The binder, a nanobody, covers a mostly helical surface of protease synthase and sporulation negative regulatory protein pai 1, from Bacilli. Acidic side chains lie among exposed hydrophobic ones on this surface, with a few basic residues nearby.

Target sequence: MALSVKRCNLNDLDQLTEIAIETFVDTFLPNNRQKDIDQYVMNAFNSSKITDEMHNPESSFYFVFYDHELAGYLKINLGTAQTEEMGPDYLEVQRIYVRKKFQGMGIGNVLMERAVKLAQHNKKKKIWLGVWEKNVAAQIFMLNGTLKKPVHTPF

Starting nanobody: QGQLVESGGGLVQPGGSLRLSCADAGDNFYRYAMAWYRQAPGKERELVARIITNVYTKYADFVKGRFTISRDNAKSTLYLQMNSLKPEDTAMYYCARYEIGDYDKPYWGQGTRVTVSA

Structure prediction before any mutation:
């Protein structure tokens, strides 16, 4: 059994787009209208949009592999790439997903540990998670981790 | 878990078109990723196209531009529009259904035969 984490580059565009759509749909489709999911996918996960995000120096994507199989991914944002104006002391975890097949195996904790290390490396004081990217399944997983979550969620 | 029933195969001349259908008798069709695979005589089964939502599709390199995968969730039906058919497209075509994020365990239909010959 081997877990590995890799920062994505442009050669990973197609694989990243597919896992992002897969994990988003798996997470949110059960509790949302299909047309709203389709609209979000068209706007957020098209090739042009993801390419722009990969070129933004304040945004980065990471894969996690379990025994050489792609198991999940992480998107982090700093500075003005953050989806809300949280300021320079924060790192945003905008997307953290583990494919359904690999859930319940501690892989999400590995991704969150990478986010913590990235925050420390960039001298960030806090980490926050985007509301839309946190559904019941994803939120339960993250709340059971070791990370302190800043107050952010409007409901 | 409902059965998958493919139809629309047949004999067609090179350059012709066919439309394959796959009806899912089960519930919750909209929640599944769907795909078309094909198996030519003496070859392994290979991916032709995959569809996750009504808007995200992926095609094998060999069929790009000629085939279009689509789905009608109200009719629980998957489609493959096949244009500009070539003799090398001759194969048994299979519908596949699987849980999103778990492509290793598809539920297979029985297949529909496509023959492209003069």
């Amino acid at each position: 059994m081997a877990l590995s984490v890799k920062r994505c580059n442009l050669n990973d565009l197609d694989q990243l787009t597919e896992i992002a759509i897969e994990t988003f749909v798996d997470t949110f489709l059960p509790n949302n209208r299909q047309k709203d999911i389709d609209q979000y996918v068209m706007n957020a996960f098209n090739s042009s949009k993801i390419t722009d995000e990969m070129h933004n120096p304040e945004s980065s994507f990471y894969f996690v592999f379990y025994d050489h199989e792609l198991a999940g991914y992480l998107k982090i944002n700093l500075g003005t790439a953050q989806t809300e104006e949280m300021g320079p002391d924060y790192l945003e975890v905008q997307r953290i997903y583990v494919r359904k097949k690999f859930q319940g195996m501690g892989i999400g904790n590995v991704l969150m540990e990478r986010a913590v290390k990235l925050a420390q490396h960039n001298k960030k004081k806090k980490i926050w998670l985007g509301v839309w990217e946190k559904n019941v399944a994803a939120q339960i997983f993250m709340l059971n981790g070791t990370l302190k979550k800043p107050v952010h969620t409007p409901f | 878990q409902g059965q998958l029933v493919e139809s629309g195969g047949g004999l067609v001349q090179p350059g012709g078109s066919l439309r394959l259908s796959c009806a899912d008798a089960g519930d919750n069709f909209y929640r599944y990723a769907m795909a078309w695979y094909r198996q030519a005589p003496g070859k392994e089964r290979e991916l032709v196209a995959r569809i996750i939502t009504n808007v995200y599709t992926k095609y094998a390199d060999f069929v790009k531009g000629r085939f279009t995968i689509s789905r009608d969730n109200a009719k629980s039906t998957l489609y493959l529009q096949m244009n500009s058919l070539k003799p090398e497209d001759t194969a048994m075509y299979y519908c596949a259904r699987y849980e999103i994020g778990d492509y290793d365990k598809p539920y297979w239909g029985q297949g529909t035969r496509v023959t492209v010959s003069a």

The structures and binding effects described here come from computation, not experiment. Residues are numbered sequentially along each chain, not by an antibody scheme. Each trial alters the incumbent, the best design so far.

## Trial 1: Gly101Lys

With Gly101Lys in CDR3, predicted binding is greatly reduced. The glycine makes a backbone hydrogen bond to target Glu22, whereas the variant cannot be placed reliably. The added positive charge may be unwelcome near target Arg99 and Lys100. The starting design remains the incumbent.

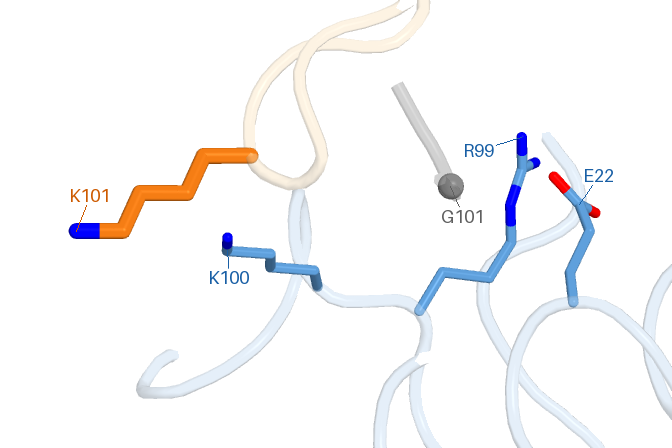
Gly101Lys is overlaid on the incumbent's pose near target Glu22, Arg99 and Lys100, with the old residue gray, the new orange and the target's blue. Only one of the repeated predictions is pictured each time, with dashes for its possible hydrogen bonds; the text follows the consensus of the predictions, so the two can differ.

## Trial 2: Arg50Asn, Glu99Arg, Gly101Thr

Together, Arg50Asn, Glu99Arg and Gly101Thr sharply reduce predicted binding, and no dependable complex emerges. Binder Arg50 in CDR2 normally forms a salt bridge with target Glu18, and binder Glu99 in CDR3 forms one with target Lys100. Removing one charge and reversing the other plausibly breaks both, though the threonine may also contribute.

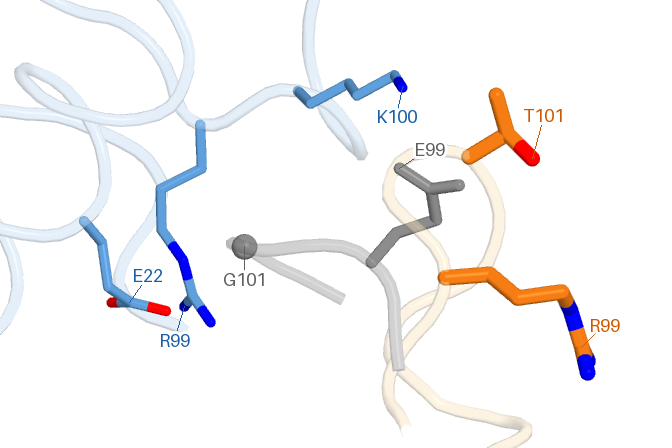
Gly101Thr and Glu99Arg are overlaid on the incumbent's pose beside target Glu22, Arg99 and Lys100.

## Trial 3: Val55His, Glu99Tyr, Asp102Gln

Predicted binding is reduced by Val55His, Glu99Tyr and Asp102Gln. Binder Val55 in CDR2 rests against target Asp38, Val41 and Met42, but the variant docks differently, with its histidine against target Asp14, Thr17 and Glu18. Neither new CDR3 residue holds a contact, so the bridge to target Lys100 disappears. The larger, more polar histidine may fit the valine's site poorly.

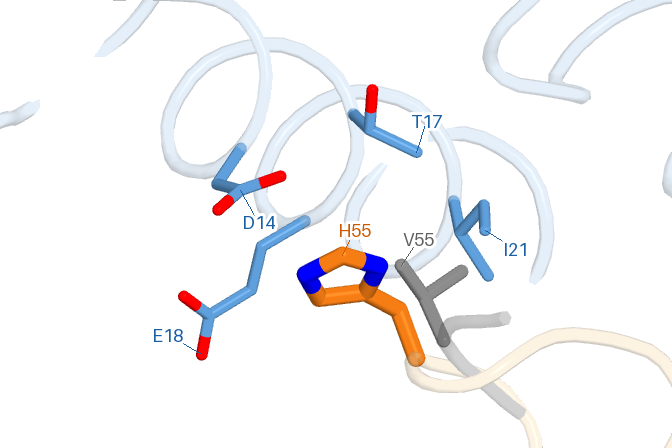
Val55His appears near target Asp14, Thr17, Glu18 and Ile21, with the incumbent overlaid on the new pose.

## Trial 4: Ile52Tyr

Ile52Tyr alone greatly reduces predicted binding. This CDR2 isoleucine makes a hydrophobic contact with target Ile21, while the tyrosine variant has no well-defined placement. A long aromatic side chain probably lacks room against the helix.

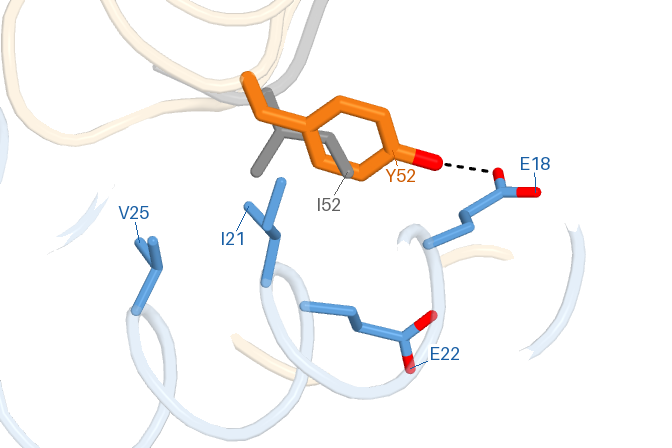
Ile52Tyr is shown with target Glu18, Ile21, Glu22 and Val25.

## Trial 5: Ile100Pro, Gly101Leu, Tyr103Arg

Ile100Pro, Gly101Leu and Tyr103Arg leave predicted binding essentially unchanged. Binder Ile100 lies against target Glu22, Val25 and Asp26, whereas proline only grazes the surface. The leucine meets target Lys100, and the arginine keeps tyrosine's contact with target Glu22 while forming salt bridges to it and Asp26. Binder Glu99 loses its bridge. Gains and losses appear to cancel, and the incumbent stays.

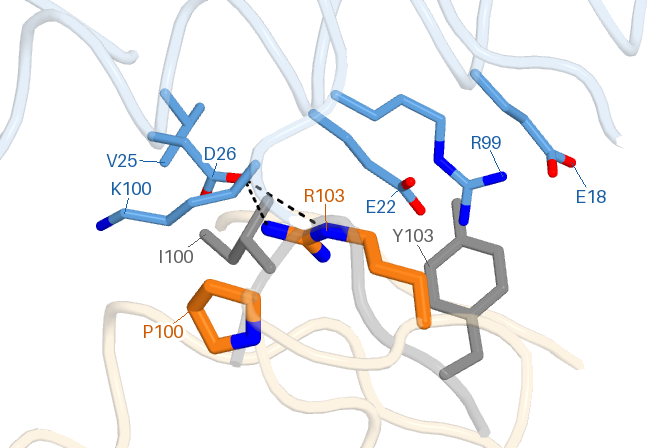
Ile100Pro and Tyr103Arg are drawn among target residues including Glu22, Val25, Asp26 and Lys100.

## Trial 6: Arg50Lys, Asn54Ser, Tyr103Arg

Predicted binding is improved by Arg50Lys, Asn54Ser and Tyr103Arg, and all three are carried forward. The lysine preserves the bridge to target Glu18, the serine brushes target Asp38 much as asparagine does, and the new arginine gives up tyrosine's contact with target Glu22.

These local contacts do not explain the gain. It may arise in CDR1, where binder Tyr30 now meets target Gln34 and hydrogen bonds to target Asp38, although binder Lys58 and Glu99 lose their salt bridges.

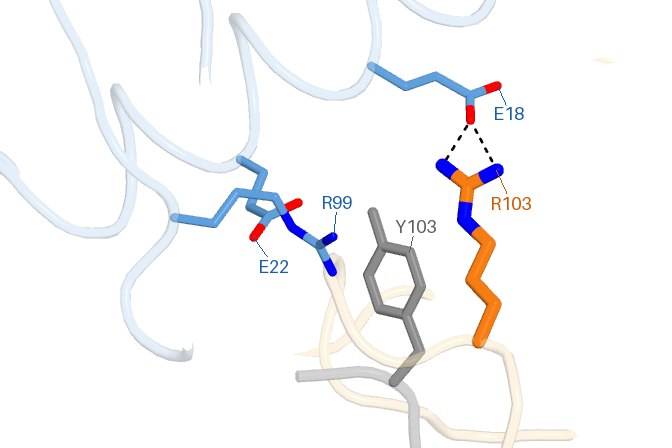
Tyr103Arg is shown with target Glu18, Glu22 and Arg99.

## Trial 7: Lys50Arg, Thr53Gly, Arg103Pro

Against the new incumbent, Lys50Arg, Thr53Gly and Arg103Pro greatly reduce predicted binding, leaving the docking uncertain. Arginine at position 50 bridges to target Glu18 in the starting design, so it is the least likely cause. Binder Thr53 only skims the target and Arg103 has no lasting partner, but flexible glycine and rigid proline could each reshape a loop.

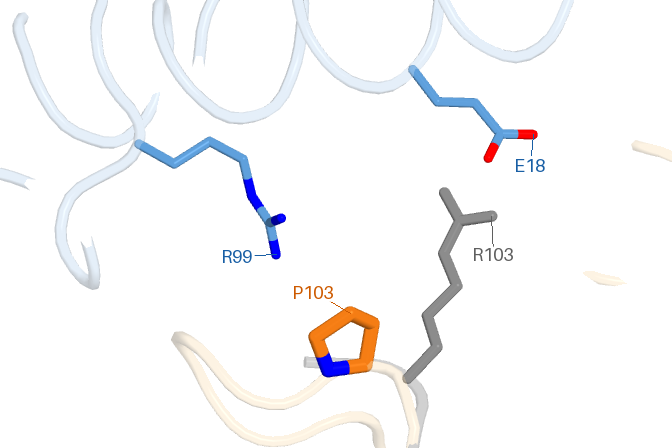
Arg103Pro is overlaid on the incumbent's pose near target Glu18 and Arg99.

## Trial 8: Arg31Asp

After Arg31Asp in CDR1, predicted binding is strongly reduced and no credible pose remains. The arginine forms a salt bridge with target Asp26, despite lying near the like charge of target Lys100. Aspartate probably turns that attraction to Asp26 into repulsion.

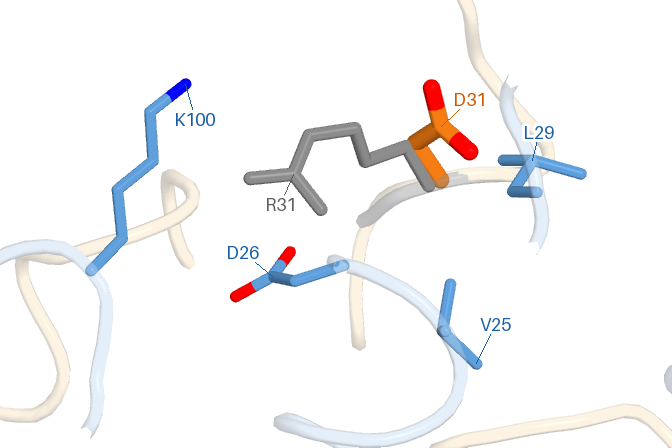
Arg31Asp is overlaid on the incumbent's pose beside target Val25, Asp26, Leu29 and Lys100.

## Trial 9: Tyr30Asp, Thr53Gly, Tyr56Phe

Tyr30Asp, Thr53Gly and Tyr56Phe leave predicted binding much reduced, and the nanobody shifts. Binder Tyr30 spans target Leu29, Gln34, Ile37 and Asp38, whereas aspartate scarcely reaches Leu29. The phenylalanine still lies on target Glu18 and Ile21 but lacks the hydroxyl to hydrogen bond with Glu18, and the glycine makes only glancing contact. New salt bridges elsewhere apparently cannot compensate.

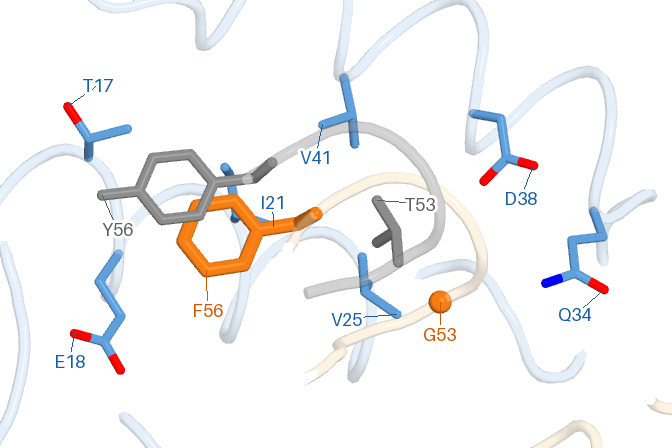
Tyr56Phe and Thr53Gly appear among target residues including Thr17, Glu18, Ile21 and Gln34.

## Trial 10: Ser54Arg, Val55Lys, Asp102Gln

Predicted binding is greatly reduced with Ser54Arg, Val55Lys and Asp102Gln, and the complex is poorly defined. Of the replaced residues, only the valine is firmly engaged, against target Asp38 and Val41. Positive charges might seem suited to Asp38, but two long side chains may crowd this partly hydrophobic patch.

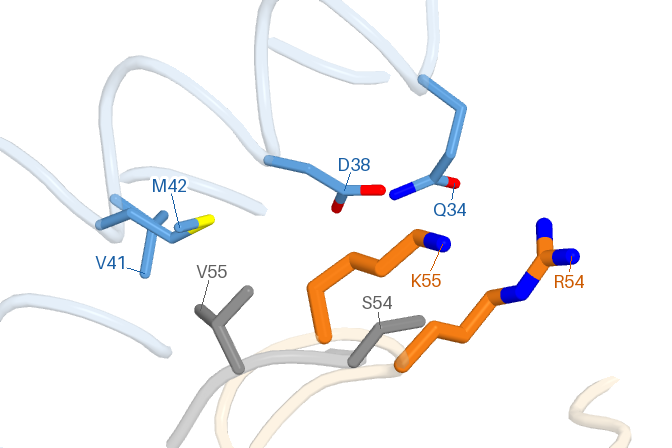
Val55Lys and Ser54Arg are shown with target Gln34, Asp38, Val41 and Met42.

## Trial 11: Thr53Phe

Thr53Phe sharply reduces predicted binding. The threonine lightly touches target Ile21, Val25, Asp38 and Val41, while phenylalanine presses against target Val25, Leu29, Gln34 and Ile37. The nanobody shifts, and its Tyr30 loses hold of target Gln34 and Asp38. The new ring seems to win its contacts at the tyrosine's expense.

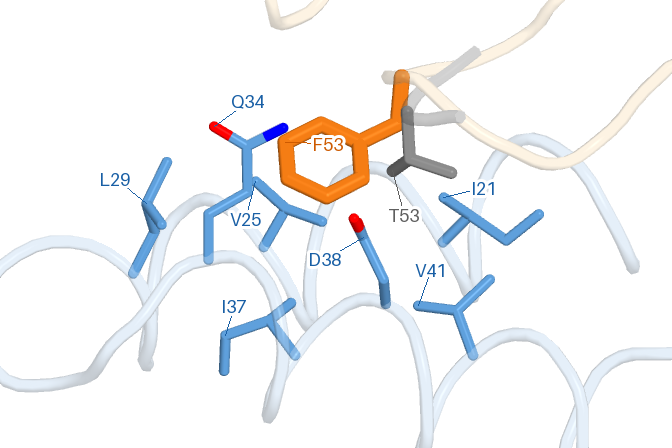
Thr53Phe is drawn among target residues including Val25, Leu29, Gln34 and Ile37.

## Trial 12: Thr53Val

With Thr53Val, predicted binding is improved, and the variant becomes the incumbent. Valine replaces threonine's hydroxyl with a methyl group and settles against target Val41. Alongside it, binder Ser54 gains a hydrogen bond to target Asp38, and binder Val55 regains target Met42. The site appears to reward hydrophobicity without extra bulk.

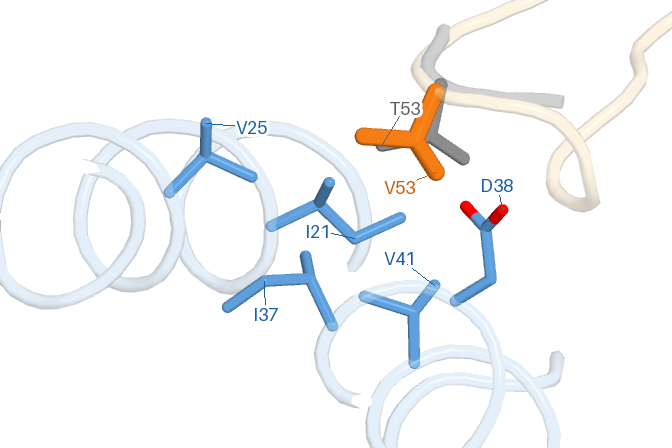
Thr53Val is shown with target Ile21, Val25, Ile37, Asp38 and Val41.

## Trial 13: Val53Lys, Val55Ile, Arg103Leu

Combining Val53Lys, Val55Ile and Arg103Leu greatly reduces predicted binding and yields no trustworthy placement. Both valines contact target Val41, where burying a lysine would probably be costly. Leucine also cannot keep the salt bridge that binder Arg103 makes with target Glu18 in this incumbent. The effect of the conservative isoleucine cannot be separated.

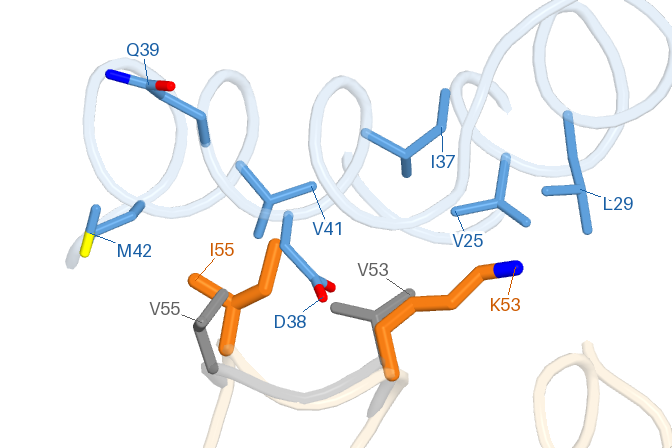
Val53Lys and Val55Ile are overlaid on the incumbent's pose near target Ile37, Asp38, Val41 and Met42.

## Trial 14: Ile52Trp, Val53Pro, Tyr56Asn

Predicted binding is strongly reduced by Ile52Trp, Val53Pro and Tyr56Asn, with no clear binding mode. In the incumbent, the isoleucine meets target Glu18, the valine target Val41, and the tyrosine target Thr17, Glu18 and Ile21. Tryptophan may crowd the helix, proline may distort CDR2, and asparagine is probably too short to replace the ring.

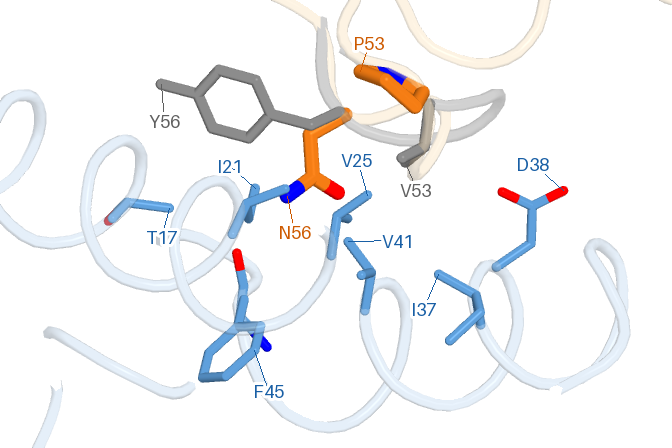
Tyr56Asn and Val53Pro are overlaid on the incumbent's pose near target Thr17, Ile21, Val25 and Val41.

## Trial 15: Arg31Tyr, Glu99Gln, Ile100Arg

Arg31Tyr, Glu99Gln and Ile100Arg improve predicted binding, and all are kept. Binder Tyr31 lies against target Asp26 and Leu29, hydrogen bonds to Asp26, and removes a positive charge from beside target Lys100. Binder Arg100 takes over the salt bridge to Asp26, keeping isoleucine's contact with target Glu22 but not Val25. Binder position 99 has no stable partner before or after. Moving the charge from CDR1 to CDR3 may be the benefit, though no change is tested alone.

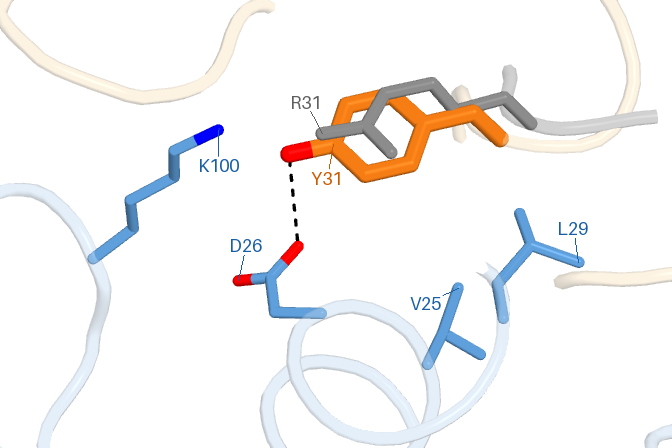
Arg31Tyr is shown with target Val25, Asp26, Leu29 and Lys100.

## Trial 16: Tyr30Leu, Lys50Asn, Arg100Asn

With Tyr30Leu, Lys50Asn and Arg100Asn, predicted binding is greatly reduced and the nanobody has no reliable position. Leucine cannot supply the tyrosine's hydrogen bonds to target Asp38 and the Gln34 backbone. Neutral asparagines cannot replace the salt bridges to target Glu18 and Asp26. Any of these losses could matter, and the incumbent stays.

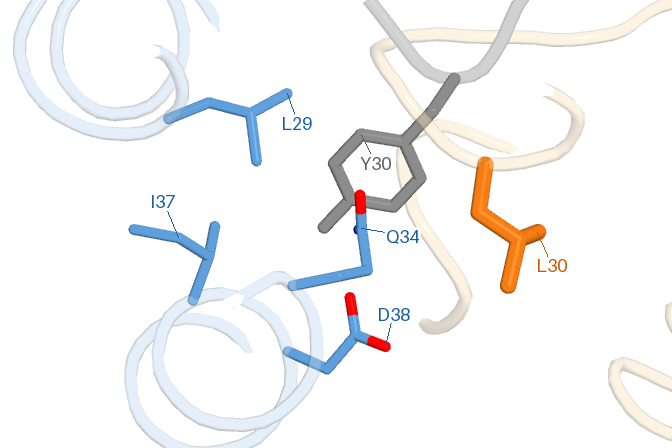
Tyr30Leu is overlaid on the incumbent's pose beside target Leu29, Gln34, Ile37 and Asp38.

## What the target favors

The best design comes from trial 15, and its predicted binding is greatly improved over the start, with a confidently modelled interface. It carries Arg31Tyr, Arg50Lys, Thr53Val, Asn54Ser, Glu99Gln, Ile100Arg and Tyr103Arg.

Final nanobody: QGQLVESGGGLVQPGGSLRLSCADAGDNFYYYAMAWYRQAPGKERELVAKIIVSVYTKYADFVKGRFTISRDNAKSTLYLQMNSLKPEDTAMYYCARYQRGDRDKPYWGQGTRVTVSA

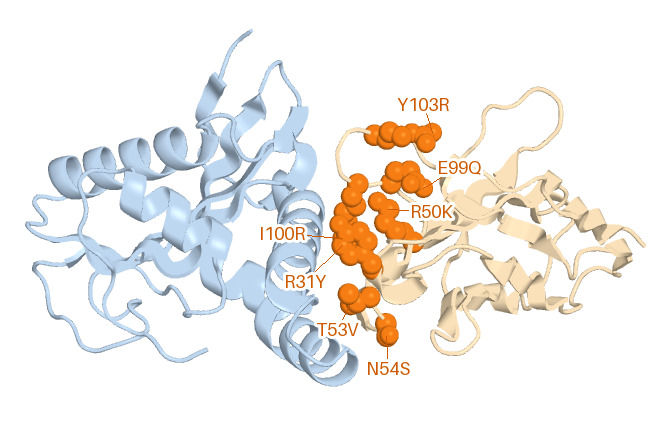
The final complex shows the target in pale blue and the binder in pale orange, with side chains that differ from the start as orange spheres.

The predictions favor compact hydrophobic side chains in CDR2, with binder Ile52, Val53 and Val55 covering target Ile21, Val41 and Met42, and a small polar Ser54 bonding to target Asp38. Around them, binder tyrosines 30, 31 and 56 combine packing with hydrogen bonds to target Asp38, Asp26 and Glu18, respectively. Positive charge is favored where it meets a particular acid: binder Lys50, Lys58 and Arg100 pair with target Glu18, Asp14 and Asp26. Many of these preferences rest on modelled contacts and grouped changes.

Single changes give the clearest warnings. In the binder, the predictions disfavor aromatic bulk at 52 or 53, aspartate at 31 and lysine at 101. Grouped changes also caution against replacing Tyr30 or Tyr56, neutralizing position 50, or placing long charged side chains at 53 to 55.